Interviewer: What is the target, and where does the binder sit?

Designer: The target is a cyanobacterial thioredoxin, a small redox protein. An antibody Fv sits over its Trp-Cys-Gly-Pro-Cys motif, the adjoining helix and nearby loops. Structures and binding outcomes alike are computed rather than measured, and reflect how a predictive model judges the interface.

Interviewer: The target sequence is: MSTVPYIKDSEFDSILTYEGPVVVDFTAPWCGPCRKISPLMEQLAEDYKDRVQVVKIDIDADKATAKKYTIRSIPAVLIFKGGELVENIVGVAPYEKFTAALEQQLQG

The starting antibody is: VH: QVQLVQSGAEVKKPGASVKVSCKASGYTFTGHNLNWMRQAPGQGLEWMGWINPAEDKKKYADKFQGRVTFTLDTSISTAYMELSRLRSDDTAVYYCARTDDETESFEYWGQGTLVTVSS VL: DVVMTQSPLSLPVTLGQPASISCRSSQSSDDVYGFTPLHWYLQKPGQSPQLLIYKVSNRYSGVPDRFSGSGSGTDFTLKISRVEAEDVGVYYCMQNLMGIPTFGQGTKLEIK

Structure prediction before any mutation:
Amino acid sequence: MSTVPYIKDSEFDSILTYEGPVVVDFTAPWCGPCRKISPLMEQLAEDYKDRVQVVKIDIDADKATAKKYTIRSIPAVLIFKGGELVENIVGVAPYEKFTAALEQQLQG
Amino acid sequence: QVQLVQSGAEVKKPGASVKVSCKASGYTFTGHNLNWMRQAPGQGLEWMGWINPAEDKKKYADKFQGRVTFTLDTSISTAYMELSRLRSDDTAVYYCARTDDETESFEYWGQGTLVTVSS
Amino acid sequence: DVVMTQSPLSLPVTLGQPASISCRSSQSSDDVYGFTPLHWYLQKPGQSPQLLIYKVSNRYSGVPDRFSGSGSGTDFTLKISRVEAEDVGVYYCMQNLMGIPTFGQGTKLEIK
């Protein structure tokens, strides 16, 4: 059972009001490499429960947010804090890259 | 040892439907998308769509929208393609193929299923 | 809709001689979501297609090194350095941009 929800473009501004980092996984059901990121996002959501919000956007179904942030390649993971983009991790990356980025943001 | 084994050849009348199966083995069925292609006699390859078994999501090529349906039986690792309102120009060999999760190429193909539509 | 155009469509070749097949896309795959998902397949007579080259220039497992791929943007090439009898068949390029694959028309390679 997945704990990382899909959100629609219409929900994006609301999710950015979360007090803490927001991790947005831009993905698609046709994307083979995205299958390597999905388990890492589930792990991230579990390891940072109550401190970080993790969501995903299906760029096939909801195109506006990907266009707004000029997503040119998927998988792409964007990290927001205080409504502002603070990290952009494109492509397949090891879990440690995501945790390092989040720890920097949690330091204040 | 990845294999995709398709159902046997079929002969149909115009206006009928056909359902072709693709049984997967040698890998975790939900770990890869499956694609359907066809090839009319003497013609090139034509993509019909894909199905994502993990999320039960599908995409049909525009040409086939409204006539094609993809379904799954995950308990037997099998995908199905049903094409309705058959016409003589639907005569083709139909293939399933697995998407590679790193390259997005089609590295494994079924053996093909000849569907003949004749009046 | 990305259209893939192959040239030539018919390629008679003398055994042991080189062969070259061109594939041109109607759109650059580099401009949309960062992939160059251009692949080459061989369909031998009476067989299913088989993967030869993935992502422009990478030989699939078991493919002889006489096969090579190159290209960028909209122009891609498959080369066979010395054609052997087992190379007979129809060669297809395929792009898979945004999860919508399209194939070239095919190039039929024959021994003359």

Numbering is sequential along each chain, and heavy or light marks an antibody residue. What holds the starting interface together?

Designer: Heavy Trp50 lies against target Pro29 and Trp30, while heavy Asn33 and Asn52 hydrogen-bond to that proline's backbone. The third heavy loop meets the target helix from Gly32 to Lys36. The light chain covers target Trp30, Ile59 and the stretch from Ile71 to Ile74.

Interviewer: Tell me plainly whether light M98I helps or harms binding.

Designer: It is predicted to harm. In the third light loop, methionine rests against target Trp30 and Ile59, whereas isoleucine only grazes Trp30. Heavy Glu104 also loses its packing against target Pro33. The shorter, branched side chain probably lacks the reach.

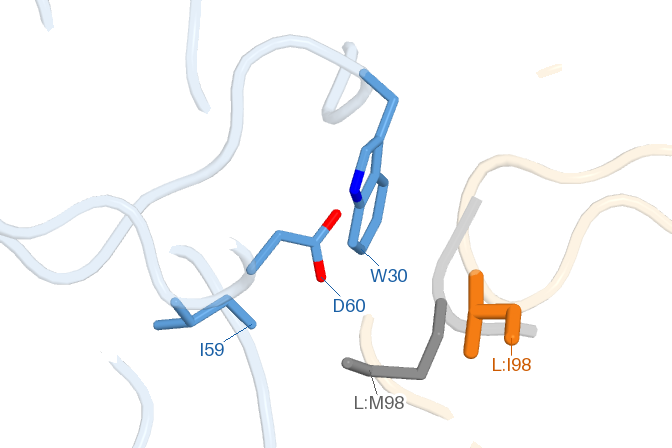
Light M98I, with the old side chain gray, the new one orange, and target Trp30, Ile59 and Asp60 blue. The close-ups each come from a single predicted structure, whose polar contacts are dashed; the text follows the consensus of the predictions, so the two can differ.

Interviewer: Is the heavy G31E/E55M variant worse at binding than the running best?

Designer: No, they're comparable in the prediction. Heavy Met55 trades a hydrogen bond to target Tyr6 for packing against Tyr6 and Pro29. Target Arg35 gains a hydrogen bond from the heavy Glu31 backbone and a salt bridge with heavy Asp101, but heavy Lys57 loses its bridge to target Asp58. These may cancel, and neither mutation is kept.

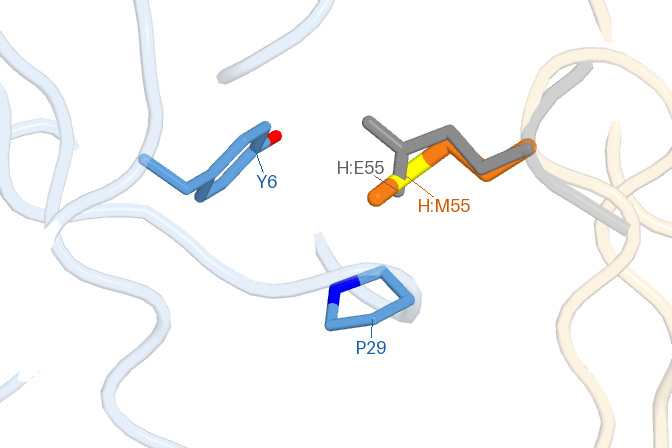
Heavy E55M with target Tyr6 and Pro29.

Interviewer: Does heavy G31E alone bind less well than the running best?

Designer: No, it is expected to bind just as well. In the first heavy loop, a faint contact with target Arg35 becomes a hydrogen bond. That bond uses the backbone, so the acidic side chain seems to add little. The starting design stays.

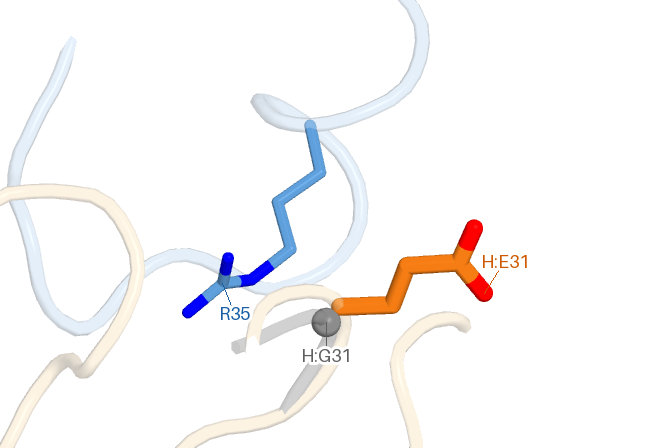
Heavy G31E with target Arg35.

Interviewer: What verdict would you give light Y33E/M98K?

Designer: Neutral; predicted binding is flat. In the first light loop, Tyr33 contacts target Ile71 and Arg72, while its replacement contacts Arg72 and Ser73. Light Lys98 keeps target Trp30 but gives up Ile59, and heavy Glu55 gains packing against target Tyr6. It looks like an even exchange, and the pair is not carried forward.

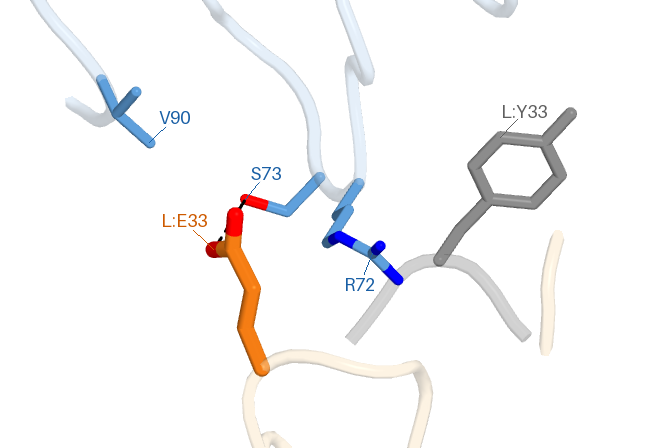
Light Y33E with target Arg72, Ser73 and Val90, the old binder laid onto the new pose.

Interviewer: Evaluate heavy D101N: better binder, worse binder, or equivalent?

Designer: A better predicted binder, and the new running best. In the third heavy loop, aspartate lies against target Gly32, while asparagine reaches Arg35 too. Heavy Glu55 adds packing against target Tyr6 and a salt bridge with Lys56. A neutral amide may be easier to bury against this helix than a carboxylate, despite the basic residues nearby.

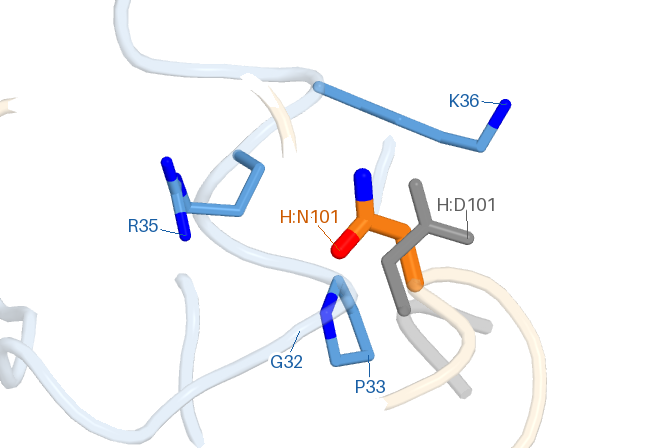
Heavy D101N with target Gly32, Pro33, Arg35 and Lys36.

Interviewer: Does binding get worse or better with heavy N33D/light F35Y?

Designer: Far worse, by the prediction. Heavy Asn33 hydrogen-bonds to target Arg35 and the Pro29 backbone, and light Phe35 now rests on target Pro33. The variant has no reliable pose to compare. Aspartate cannot donate asparagine's side-chain hydrogen bond, which may matter, but neither mutation can be blamed alone.

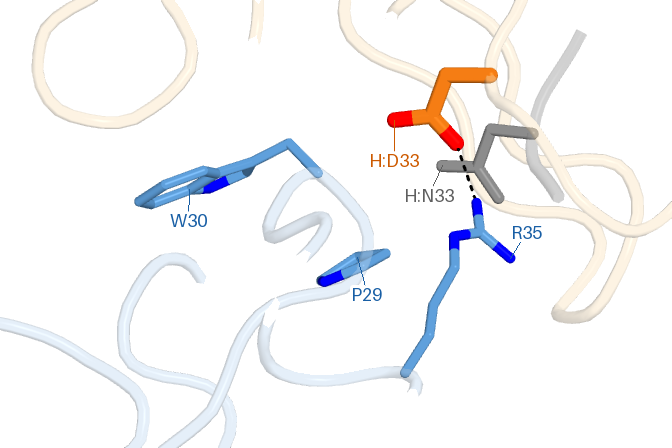
Heavy N33D with target Pro29, Trp30 and Arg35.

Interviewer: Does light V32D help or harm?

Designer: It harms modelled binding. In the running best, light Val32 nestles against target Trp30 and Ile74 and shares a backbone hydrogen bond with Ile74. Aspartate merely brushes target Arg72. Neighbouring light Tyr33 leaves target Trp30, Cys31 and Pro33 for Ile59 and the Arg72 backbone, which apparently fails to repay the lost nonpolar contact.

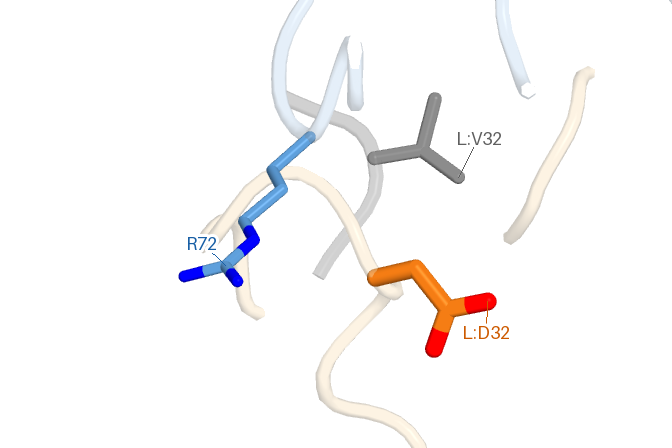
Light V32D with target Arg72, the old binder laid onto the new pose.

Interviewer: Is heavy N101R/light V32I worse than the running best?

Designer: Yes, it is predicted to be much worse. Heavy Asn101 sits against target Gly32 and Arg35, and light Val32 against target Trp30 and Ile74, but the variant cannot be placed with confidence. Both replacements are larger, and arginine brings positive charge toward a basic helix. Crowding or repulsion is plausible, though the two mutations are not separated.

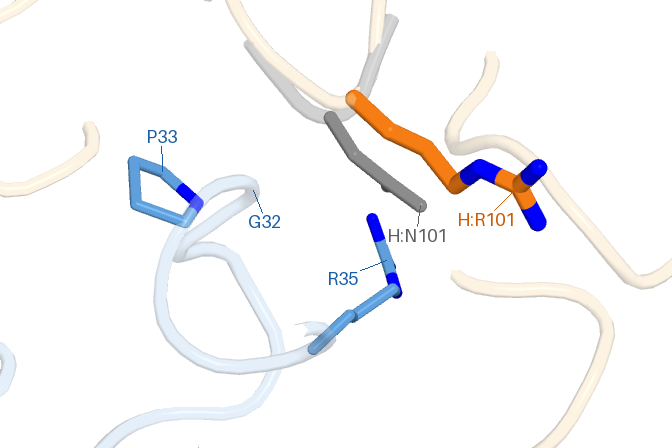
Heavy N101R with target Gly32, Pro33 and Arg35.

Interviewer: Does the light G99E variant bind less well?

Designer: Yes, far less well in the model. This glycine in the third light loop just skims target Trp30, and with glutamate no dependable pose emerges. There may be no room for a side chain, or the loop may need glycine's backbone freedom.

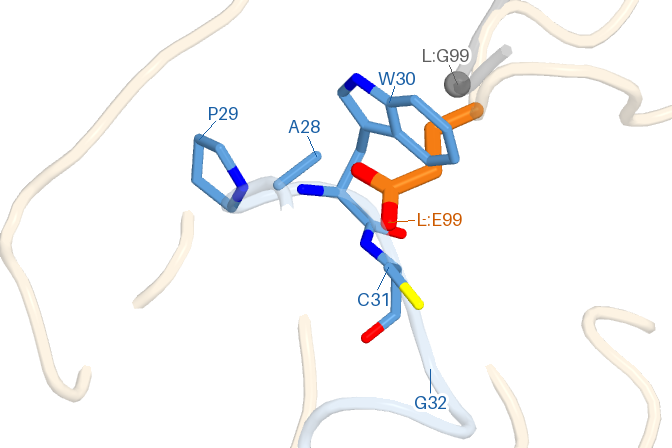
Light G99E with target Ala28, Pro29, Trp30, Cys31 and Gly32, the variant laid onto the earlier design's pose.

Interviewer: What is your verdict on light V32D/M98K?

Designer: Favourable; predicted binding goes up, and both mutations join the running best. Light Asp32 again gives up target Trp30 and Ile74 for a faint contact with Arg72, while light Lys98 lies against Trp30 as methionine does. Heavy Glu104 gains packing against target Gly32. Heavy Thr30 and Asn33 lose their hydrogen bonds to target Arg35, and light Tyr33 leaves target Cys31.

Light V32D alone is unfavourable on this same background, so the lysine makes the difference here. The opposite charges may complement each other, but the target contacts do not explain the gain.

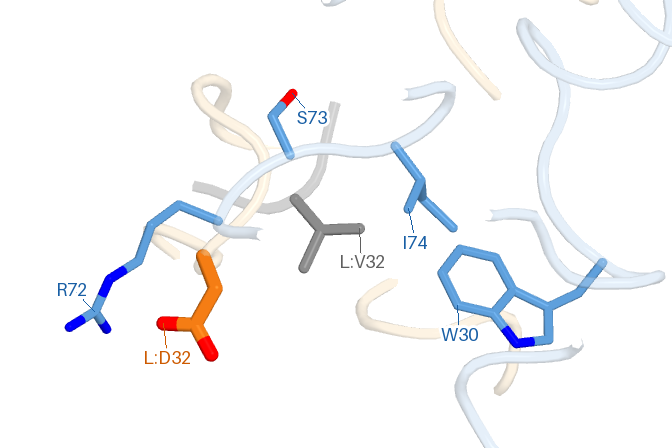
Light V32D with target Trp30, Arg72, Ser73 and Ile74.

Interviewer: Evaluate light G99V: better, worse, or equivalent?

Designer: A far worse predicted binder. Glycine's glancing contact with target Trp30 gives way to an uncertain pose. Valine is uncharged yet fares like glutamate, which points to size or backbone shape as the problem.

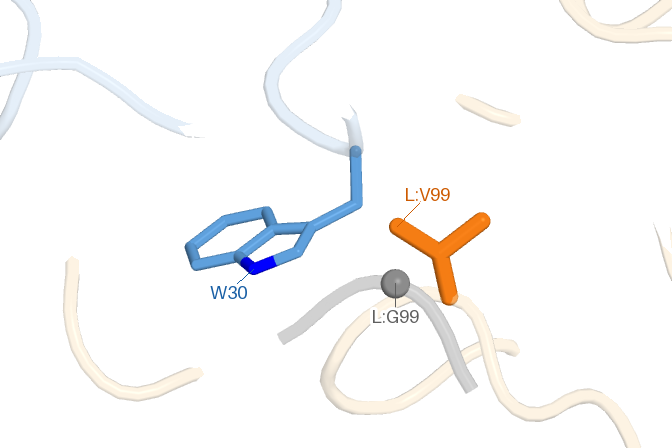
Light G99V with target Trp30.

Interviewer: Can you tell me whether binding gets worse or better with heavy N101D?

Designer: It is expected to get far worse. Asparagine now spans target Gly32, Arg35 and Lys36, while aspartate keeps only Arg35. Heavy Asn33 regains its hydrogen bond to that arginine without rescuing the variant. The two side chains are nearly the same size, so charge or hydrogen-bond donation probably decides it.

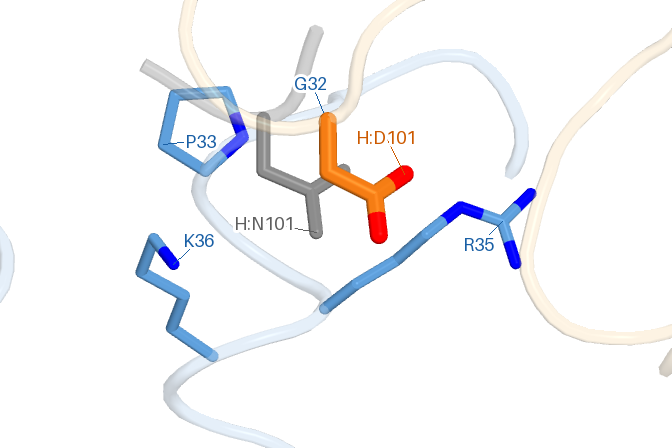
Heavy N101D with target Gly32, Pro33, Arg35 and Lys36.

Interviewer: Tell me whether heavy E104L helps or harms.

Designer: It harms computed binding. Glutamate hydrogen-bonds to the target Gly32 backbone and fits against Gly32 and Pro33; leucine only brushes Trp30 and Gly32. The first heavy loop gains hydrogen bonds to target Arg35, but heavy Glu55 loses its salt bridge, and heavy Asn101 and Glu102 lose packing against target Arg35 and Lys36, respectively. A carboxylate likely suits the exposed backbone amides at the helix's start.

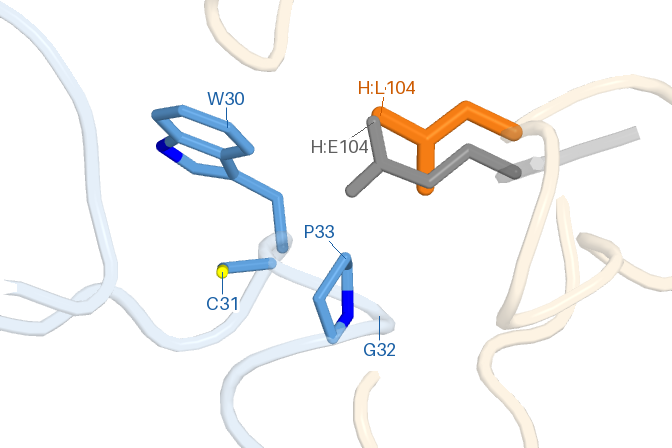
Heavy E104L with target Trp30, Cys31, Gly32 and Pro33.

Interviewer: Is light G99M worse at binding than the running best?

Designer: Yes, far worse in the prediction. Methionine makes fuller contact with target Trp30 than glycine does, and heavy Gly31, Asn33 and Asn52 gain hydrogen bonds to target Arg35. Those contacts do not explain the drop. As with glutamate and valine, a side chain here may distort the loop or its fit.

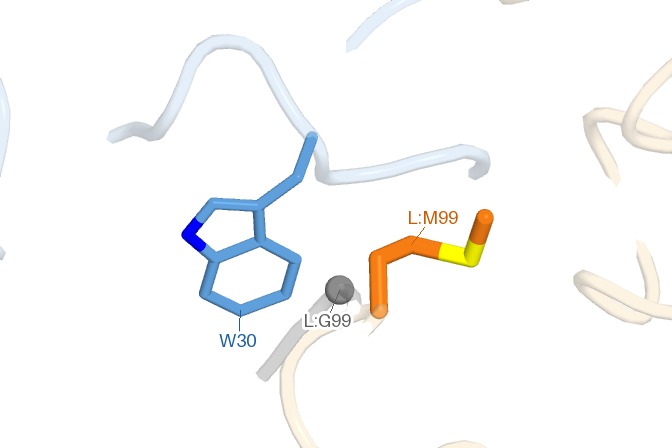
Light G99M with target Trp30.

Interviewer: Does the light Y33N variant bind less well?

Designer: Yes, less well as modelled. Tyrosine spreads across target Trp30, Ile59, Arg72, Ser73 and Ile74, while asparagine offers only a hydrogen bond to Ser73. The same heavy-chain bonds to target Arg35 appear again, but seemingly cannot replace the ring's broad coverage.

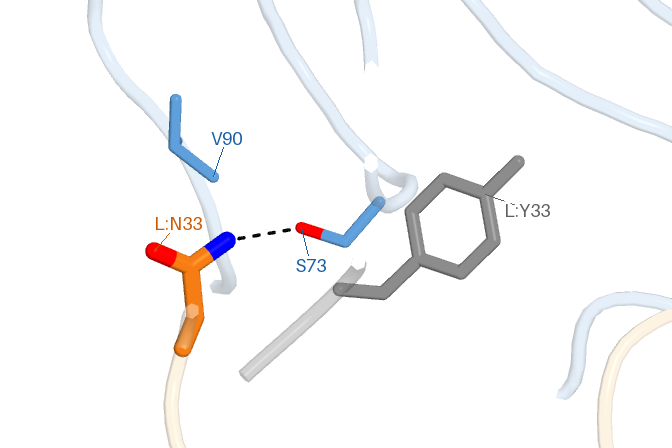
Light Y33N with target Ser73 and Val90, the old binder laid onto the new pose.

Interviewer: What verdict would you give light F35R?

Designer: Favourable; computed binding rises, making this the running best. By now light Phe35 has no consistent target contact. Arginine lies against target Trp30 and hydrogen-bonds to the Ile74 backbone, although heavy Glu102 loses its packing against target Lys36. A long side chain with a donor tip probably suits this mix of aromatic surface and exposed backbone.

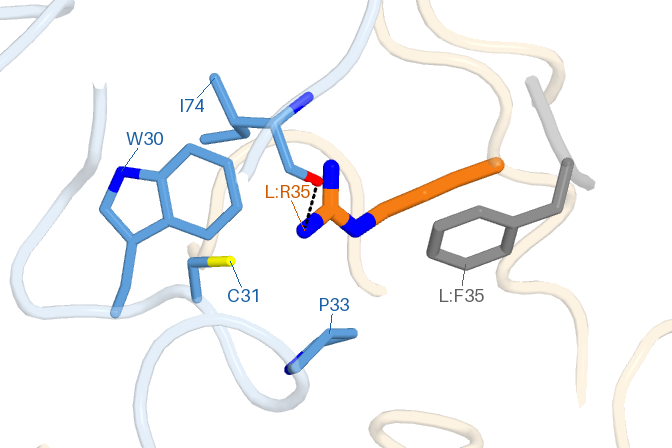
Light F35R with target Trp30, Cys31, Pro33 and Ile74.

Interviewer: Evaluate heavy N101E: better, worse, or equivalent?

Designer: A much worse binder, by prediction. Of asparagine's contacts with target Gly32, Arg35 and Lys36, glutamate retains only Arg35, while heavy Thr30 and Asn33 regain hydrogen bonds to that arginine. It echoes aspartate, suggesting that an acid of either length fits poorly here.

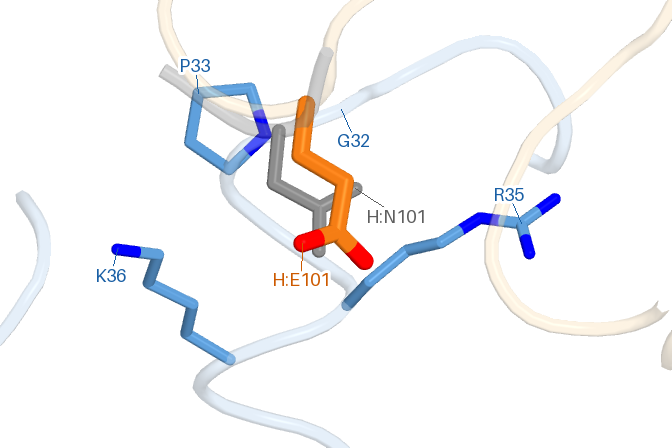
Heavy N101E with target Gly32, Pro33, Arg35 and Lys36.

Interviewer: Which design is best overall?

Designer: The one carrying heavy D101N and light V32D/F35R/M98K. It is predicted to bind far better than the start, with a confidently modelled interface.

Its sequence is: VH: QVQLVQSGAEVKKPGASVKVSCKASGYTFTGHNLNWMRQAPGQGLEWMGWINPAEDKKKYADKFQGRVTFTLDTSISTAYMELSRLRSDDTAVYYCARTDNETESFEYWGQGTLVTVSS VL: DVVMTQSPLSLPVTLGQPASISCRSSQSSDDDYGRTPLHWYLQKPGQSPQLLIYKVSNRYSGVPDRFSGSGSGTDFTLKISRVEAEDVGVYYCMQNLKGIPTFGQGTKLEIK

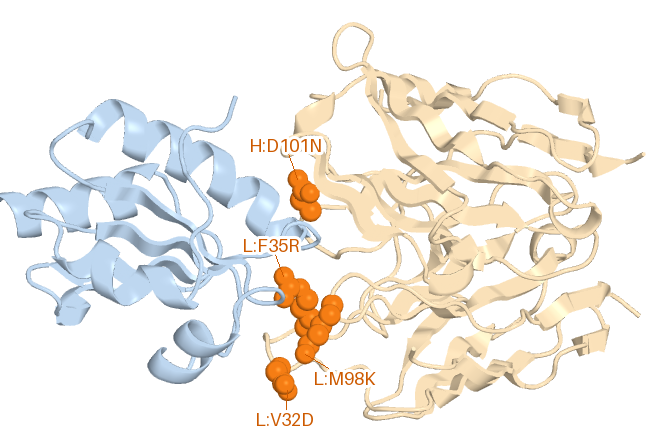
The whole final complex, with the target pale blue, the binder pale orange, and side chains that differ from the start as orange spheres.

Interviewer: What does this target want from a binder?

Designer: At the target helix, the predictions favour a small neutral amide at heavy 101 and a glutamate at heavy 104 that bonds to the Gly32 backbone. Around target Pro29, the best design keeps packing from heavy Trp50 and Lys57 and hydrogen bonds from heavy Asn33 and Asn52, with heavy Glu55 reaching target Tyr6 and Lys56, though no variant isolates these.

Across target Trp30 and the Ile71 to Ile74 loop, they favour a broad aromatic ring at light 33, arginine at light 35, and lysine at light 98 together with aspartate at light 32.

They disfavour that aspartate without the lysine, isoleucine at light 98, acids at heavy 101, leucine at heavy 104, and every replacement tried for light Gly99. Extra hydrogen bonds to target Arg35 are a poor guide, since they recur in variants predicted to bind less well.